# Mutations in a minibinder against a DUF4398 domain-containing protein

The target is a DUF4398 domain-containing protein from Terriglobia.

Target sequence: MRWILSFALILSACSSAPVPRDPTASASYRQDVEDLASMAKQADGLFKAGKGDDAAAVIQKAQPLQKRVLEVSHPTLAAAQAASDLDDLYGRMLLSNHHYGWAQMMFQKNLSRWKHWDPQTEDTARRFKLAESEIAECTKKMEQ

Starting binder sequence: KDNTELKVIIEQLKDVVSSSDNDFPNKKIKKDLKKLLEKLEGKDPDDISIDELNKAFEKILKKHRKK

Predicted complex (target, then binder):
């Protein structure tokens, strides 16, 4: 009492609709995001190795790339994460140099970024709470 | 003397001042930061102390914190 469905589905014509232009779908955008993430990691390694001037140079070089990946209408999560890692590192470098005012500005930038991110994930919630704690540290340091 | 840190600060300050994000910085902080940026653009970069600039940021943040 078994029978086999012999229906073969006809493939839909791929040319029936234009491909929407989405700048975040391009290989160029994906490469820019990967490069930004790599530069953030490179700068973090330099900072942890005590090479703060070299880390600052990487951050300076990364600034136009960071701007480019964020100025699209809907940046990807990966782009926001890479940009956030760079901003967090810069804030931590400023903190280590007792530049608490500007450090807090970088951490507040991250707080706002993750407060407004939708959908929220465990990672975005973690990044939000990290920024909260970093802001609180800066506030405490500025009161001393 | 190290212009790299100053260049990073100036570019970030420009981005912060021009941001449309209403939660950061708030309108009062953004106004004071814009005034600070205008003052810096009128100065010789060699006359800008990073430490004094950071103290200006601290003053602005303290002025508008929960008040």
């Amino acid at each position: 009492m078994r029978w086999i469905l012999s229906f073969a589905l006809i493939l839909s014509a791929c040319s029936s609709a234009p491909v929407p232009r989405d700048p975040t779908a391009s290989a160029s955008y994906r490469q820019d995001v990967e490069d930004l993430a790599s530069m953030a990691k490179q700068a973090d390694g330099l900072f942890k190795a005590g090479k703060g001037d070299d880390a600052a140079a990487v951050i300076q070089k990364a600034q136009p790339l960071q701007k480019r990946v964020l100025e699209v209408s809907h940046p990807t999560l990966a782009a926001a994460q890479a940009a956030s890692d760079l901003d967090d590192l810069y804030g931590r470098m400023l903190l280590s140099n007792h530049h608490y005012g500007w450090a807090q500005m970088m951490f507040q930038k991250n707080l706002s970024r993750w407060k407004h991110w939708d959908p929220q994930t465990e990672d975005t919630a973690r990044r939000f709470k990290l920024a909260e704690s970093e802001i609180a540290e800066c506030t405490k340091k500025m009161e001393q | 003397k190290d212009n790299t840190e100053l260049k990073v600060i100036i570019e970030q300050l420009k981005d912060v001042v021009s941001s449309s994000d209403n939660d950061f910085p708030n309108k009062k902080i953004k106004k004071d930061l814009k005034k600070l940026l205008e003052k810096l653009e009128g100065k010789d970069p060699d006359d800008i102390s990073i430490d004094e600039l950071n103290k200006a940021f601290e003053k602005i943040l303290k002025k508008h914190r929960k008040k």

All structures and binding effects described here are computed rather than measured.

## Leu13 to Asn and Leu61 to Ile

The first step mutates binder Leu13 to Asn in helix 1 and Leu61 to Ile in helix 3, and ranks far worse than the starting design, which remains the baseline. Leu13 rests on target Trp102, and Leu61 on target Gly101, Gln104 and Met105. The mutant cannot be placed reliably, so lost hydrophobic packing is only an inference.

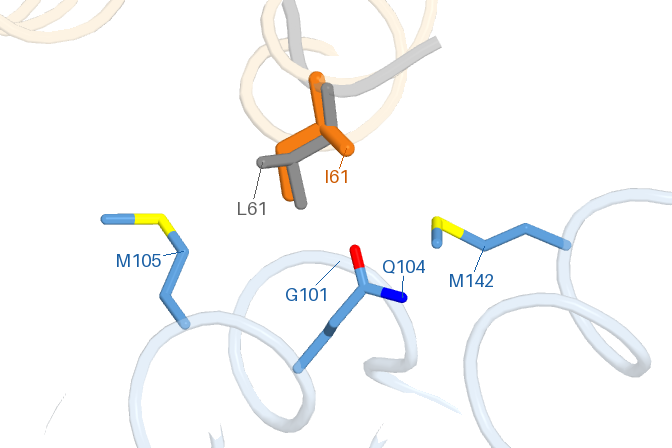
Leu61 to Ile, with the old side chain gray, the new one orange, and target Gly101, Gln104, Met105 and Met142 blue. Each close-up shows one of several predicted models, with close polar atoms joined by dashes; a bond that most other predictions lack is treated as absent in the text.

## Leu13 to Arg and Asn54 to Gln

With Leu13 to Arg and, in helix 3, Asn54 to Gln, the design is predicted to bind far more weakly. Asn54 hydrogen-bonds to the target backbone at Gly101 and Trp102. A longer amide may overshoot, and arginine may pack poorly, but no trustworthy pose emerges to show either.

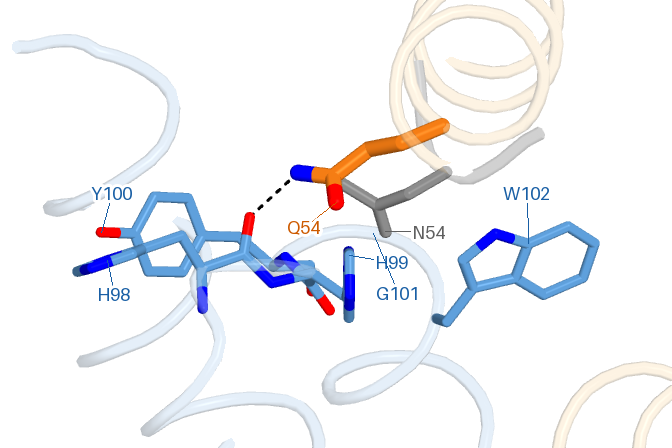
Asn54 to Gln beside target His98 through Trp102.

## Phe57 to Met

Phe57 to Met, in helix 3, ranks better and becomes the baseline. Methionine keeps the ring's contacts with target Gly101 and Trp102 and adds Met105, perhaps because a flexible chain follows this surface more closely. Binder Ile9 and Ile50 now meet target Tyr90 and His99, respectively, and binder Asn54 gains a hydrogen bond to the target's Tyr100 backbone.

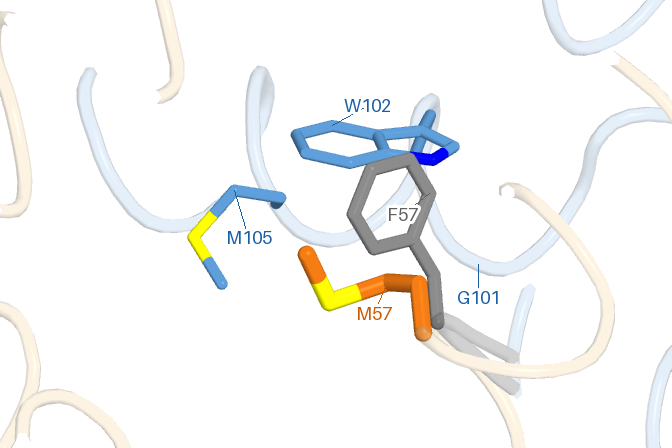
Phe57 to Met with target Gly101, Trp102 and Met105.

## Leu13 to Phe and Ile50 to Leu

Pairing Leu13 to Phe with Ile50 to Leu, in helix 3, scores far below the baseline. Phe13 still lies against target Trp102, while Leu50 only grazes target His99, where isoleucine sits firmly. Both positions stay hydrophobic, suggesting that shape matters at one or both.

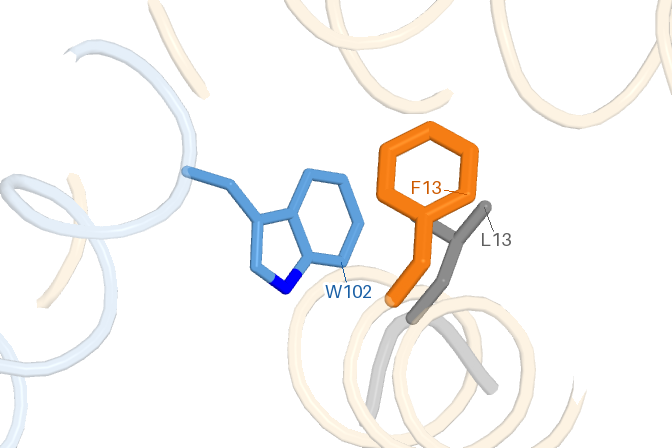
Leu13 to Phe beside target Trp102.

## Phe24 to Asp

The loop mutation Phe24 to Asp leaves the design far less likely to bind, by the model. The ring covers target Met105, Gln108, Lys109 and Ser112, whereas aspartate just brushes Ser112. Binder Pro25 and Asn26 pick up contacts nearby, but apparently cannot replace that broad nonpolar surface.

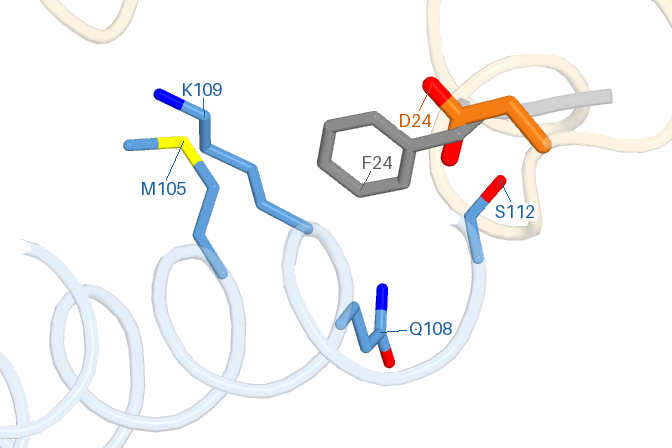
Phe24 to Asp with target Met105, Gln108, Lys109 and Ser112.

## Leu13 to Phe and Asn54 to His

Together, Leu13 to Phe and Asn54 to His rank far worse. Position 13 keeps its contact with target Trp102. His54 touches target His99 and Trp102 but lacks asparagine's hydrogen bonds to the backbone of Tyr100, Gly101 and Trp102. That loss is a plausible cause, although Phe13 may contribute.

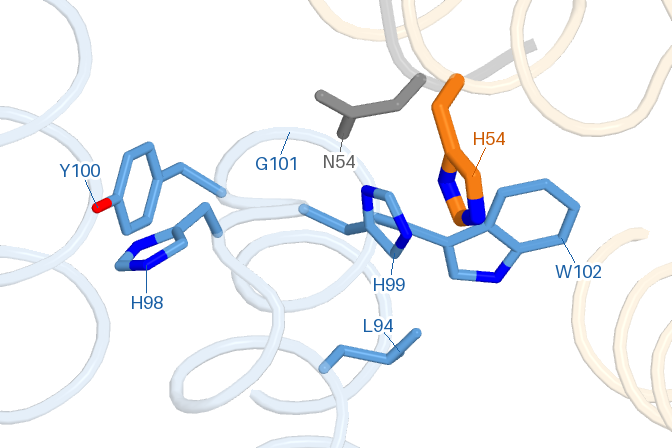
Asn54 to His with target Leu94 and His98 through Trp102.

## Leu36 to Phe

In helix 2, Leu36 to Phe scores below the baseline. Leucine only skims target Trp102, and phenylalanine makes no lasting target contact. So small a difference does little to explain the result.

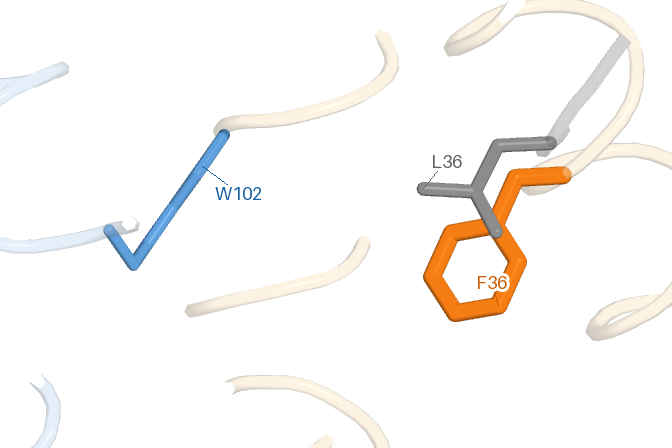
Leu36 to Phe near target Trp102.

## Lys1 to His and Lys62 to Val

Lys1 to His at the N terminus and Lys62 to Val in helix 3 leave the ranking about the same, and the baseline stays. A faint contact between Lys1 and target Asp53 disappears, and neither lysine nor valine at 62 engages the target steadily here.

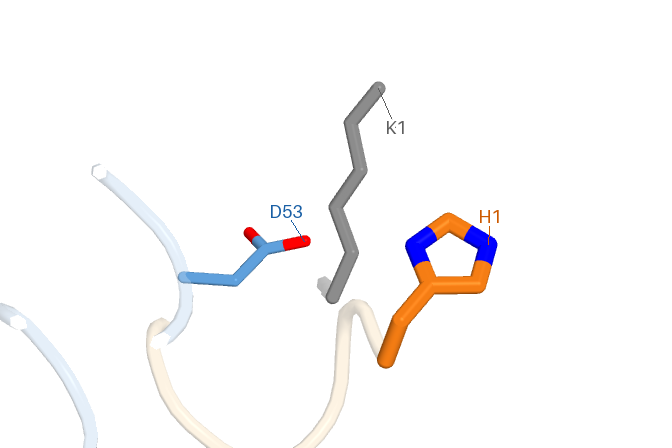
Lys1 to His near target Asp53.

## Asp21 to Ala

Asp21 to Ala, in the loop, scores about level with the baseline and is not kept. Either side chain makes only glancing contact with target Ser112, suggesting that the carboxylate contributes little here.

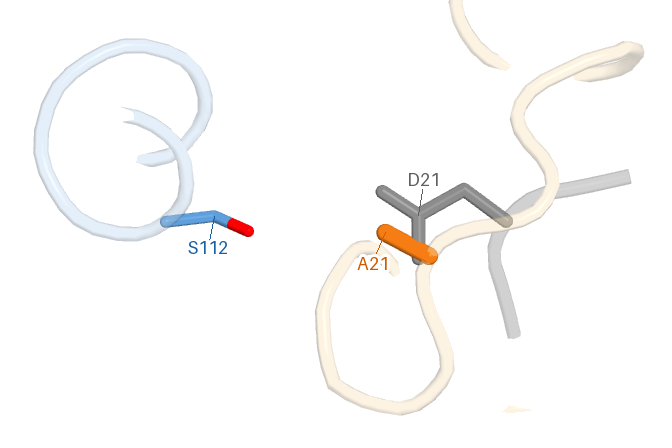
Asp21 to Ala beside target Ser112.

## Gln12 to Asn and Asn22 to Lys

With Gln12 to Asn in helix 1 and Asn22 to Lys in the loop, the design is predicted to bind more tightly, and both join Met57 in the baseline. Asn12 preserves glutamine's contact with target Met106 and hydrogen bond to Lys109. Position 22 has no steady target partner before or after.

Elsewhere, binder Val16, Asp23 and Asn54 gain packing against target Met105, Lys115 and Trp102, respectively. The shorter amide may let helix 1 settle closer, but the two mutations' effects cannot be separated.

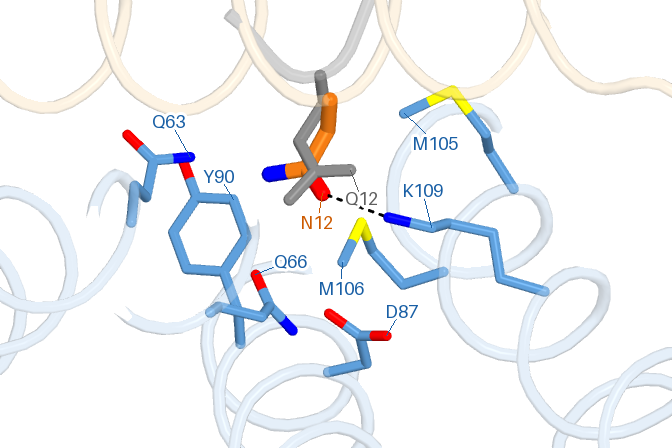
Gln12 to Asn with target residues including Tyr90, Met106 and Lys109.

## Phe24 to Asp alongside Asn12 and Lys22

On the updated baseline, Phe24 to Asp ranks worse. Packing against target Met105 and Gln108 gives way to light touches on Ser112 and His116, and binder Asp23 loses its salt bridge to target Lys115. New salt bridges from binder Glu11 and Asp15 apparently fail to compensate.

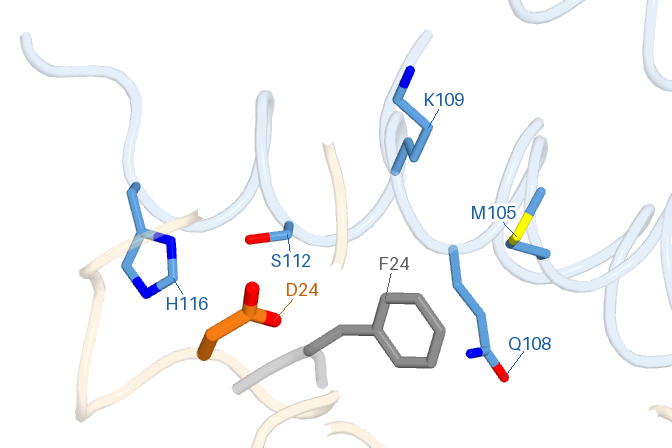
Phe24 to Asp with target Met105, Gln108, Lys109, Ser112 and His116.

## Asp21 to Phe and Phe24 to Asp

Combining Asp21 to Phe with Phe24 to Asp makes binding less likely, by the model. Position 21 trades a hydrogen bond to target Ser112 for packing on His116, while position 24 lets go of target Met105 and Gln108. A ring elsewhere in the loop seems no substitute for Phe24.

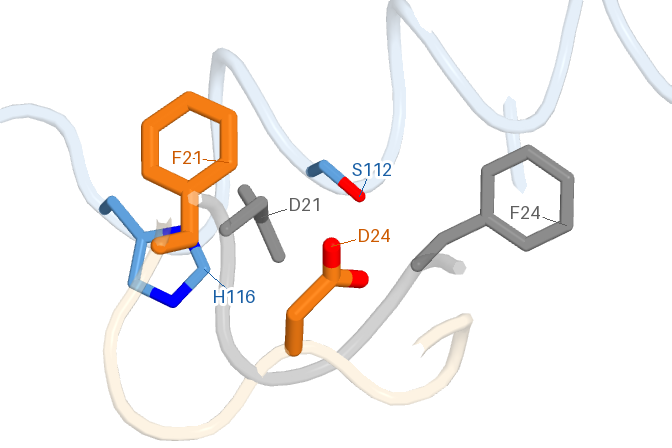
Asp21 to Phe and Phe24 to Asp near target Ser112 and His116, with the old binder overlaid on the new pose.

## Glu58 to Leu

Glu58 to Leu, in helix 3, is predicted to bind far more weakly. Both side chains lean on target Met142, so the local contact does not explain the drop. The binder's loop contacts shift, however, and its Asp21 and Asp23 lose their bonds to target Ser112 and Lys115.

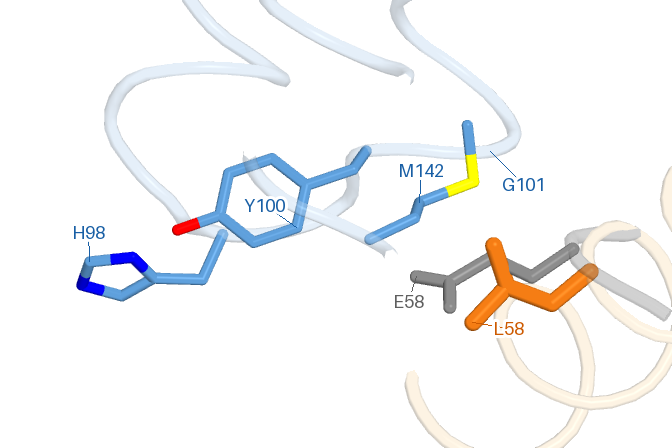
Glu58 to Leu with target His98, Tyr100, Gly101 and Met142.

## Ile50 to Leu and Leu61 to Phe

This step joins Ile50 to Leu with Leu61 to Phe and scores below the baseline. Position 50 loosens against target His99. Phe61 keeps target Gln104 but exchanges Gly101 for Met105, and binder Asp23 loses its salt bridge. Either change in shape could disturb the seating of helix 3.

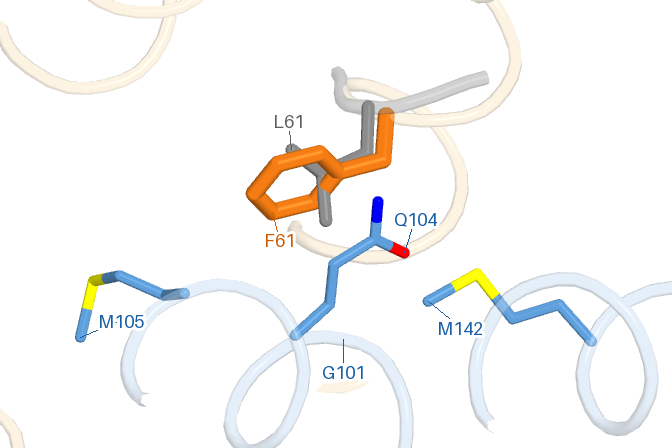
Leu61 to Phe with target Gly101, Gln104, Met105 and Met142.

## Glu5 to Tyr and Asp51 to His

Glu5 to Tyr in helix 1 and Asp51 to His in helix 3 together rank about the same and are not adopted. Both acids give up hydrogen bonds to target His99. Tyr5 spreads over target Ala56, Tyr90, Met93 and Leu94 and hydrogen-bonds to Asn97, while His51 finds no stable partner. Gains and losses may cancel.

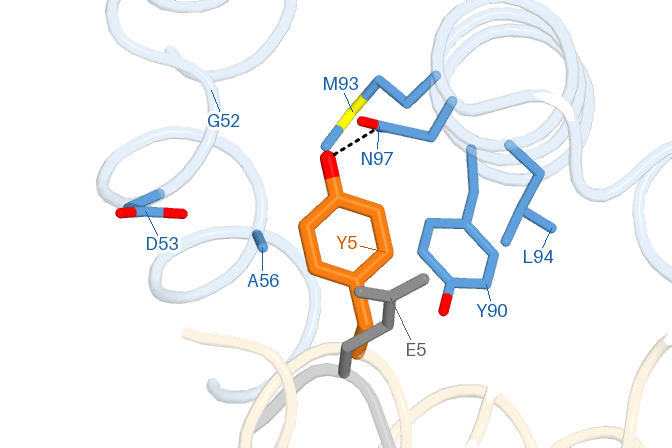
Glu5 to Tyr with target residues including Ala56, Tyr90, Met93, Leu94 and Asn97.

## Leu53 to Lys and Met57 to Pro

The helix 3 mutations Leu53 to Lys and Met57 to Pro rank far worse as a pair. Position 53 exchanges packing on target Trp102 for a hydrogen bond from its own backbone, and position 57 no longer reaches target Met105. Proline, lacking a backbone amide hydrogen, may also destabilize the helix.

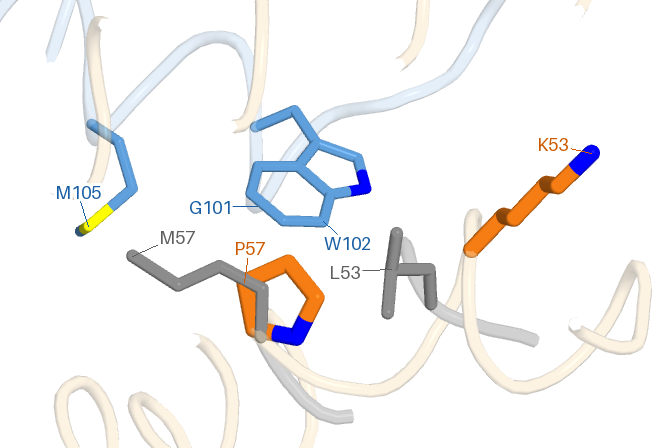
Leu53 to Lys and Met57 to Pro with target Gly101, Trp102 and Met105.

## Phe24 to Asp and Asn54 to Ser

A design carrying Phe24 to Asp and Asn54 to Ser is far less likely to bind, by the model. Position 24 loses its hold on target Met105 and Gln108. Ser54 hydrogen-bonds to target His99 but appears too short to reach the backbone as asparagine does. Both losses may matter.

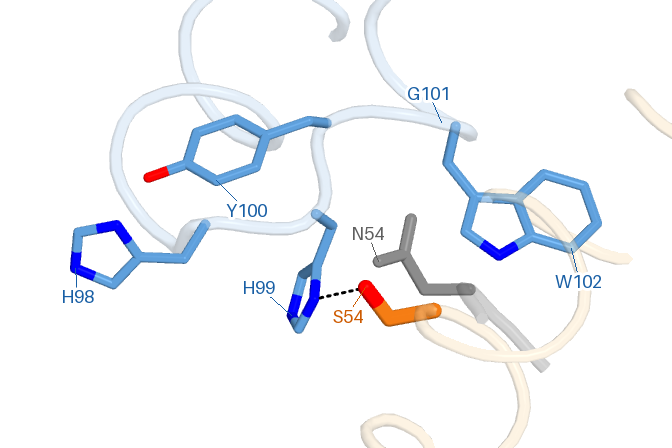
Asn54 to Ser beside target His98 through Trp102.

## Glu58 to Thr

Alone, Glu58 to Thr scores below the baseline. Packing on target Met142 persists, so the contacts offer no explanation. Since leucine also falls short, glutamate's charge or reach may matter.

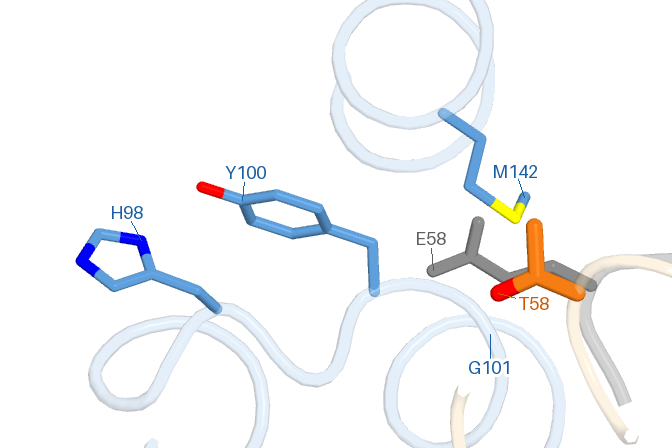
Glu58 to Thr with target His98, Tyr100, Gly101 and Met142.

## Glu5 to His and Glu58 to Thr

When Glu5 to His accompanies Glu58 to Thr, the design ranks about level with the baseline, which is retained. His5 drops the bond to target His99, but its side chain hydrogen-bonds to target Asp53 and Tyr90 and touches Ala56. Thr58 still meets target Met142. Because Thr58 alone ranks worse, His5 appears to offset its cost.

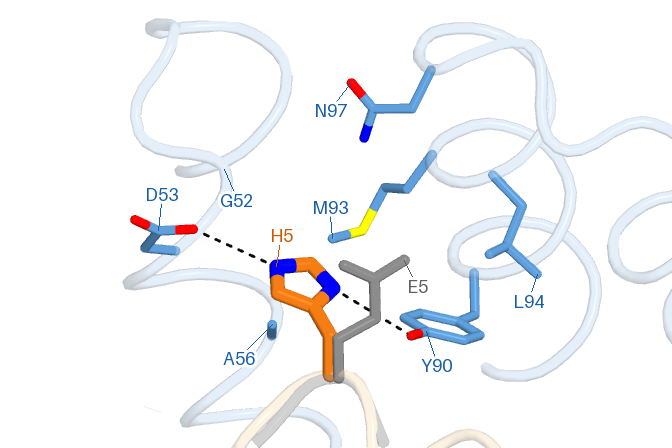
Glu5 to His with target residues including Asp53, Ala56 and Tyr90.

## The design with Gln12 to Asn, Asn22 to Lys and Phe57 to Met

The best design overall carries these three mutations and ranks far better than the start, with a confidently predicted interface.

Final binder sequence: KDNTELKVIIENLKDVVSSSDKDFPNKKIKKDLKKLLEKLEGKDPDDISIDELNKAMEKILKKHRKK

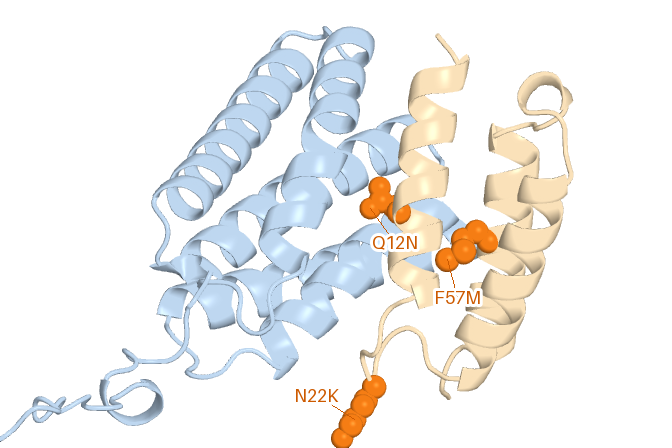
The final complex, with the target pale blue, the binder pale orange and the side chains that differ from the start as orange spheres.

The predictions favor a binder that covers target Gly101, Trp102 and Met105 with fitted hydrophobic side chains. Binder Leu13, Leu53, Met57 and Leu61 form much of this cover, with Ile50 on neighboring target His99. At 57, flexible methionine is preferred to phenylalanine. Binder Asn54 adds an amide suited to bonding with the target backbone from Tyr100 to Trp102. Every replacement at 13, 50, 53, 54 or 61 ranks worse, though always alongside a second mutation.

Around this core, the model favors the binder's Phe24 ring against target Met105 and Gln108, glutamate at 58, and Asn12 paired with Lys22. Designs that lose the salt bridge from binder Asp23 to target Lys115 consistently rank worse, although Asp23 itself is never mutated. Binder positions 1, 5, 21, 51 and 62 appear more tolerant. The predictions argue against aspartate at 24, phenylalanine at 36, and leucine or threonine at 58, and, on the evidence of paired mutations, against polar residues or proline in the hydrophobic core.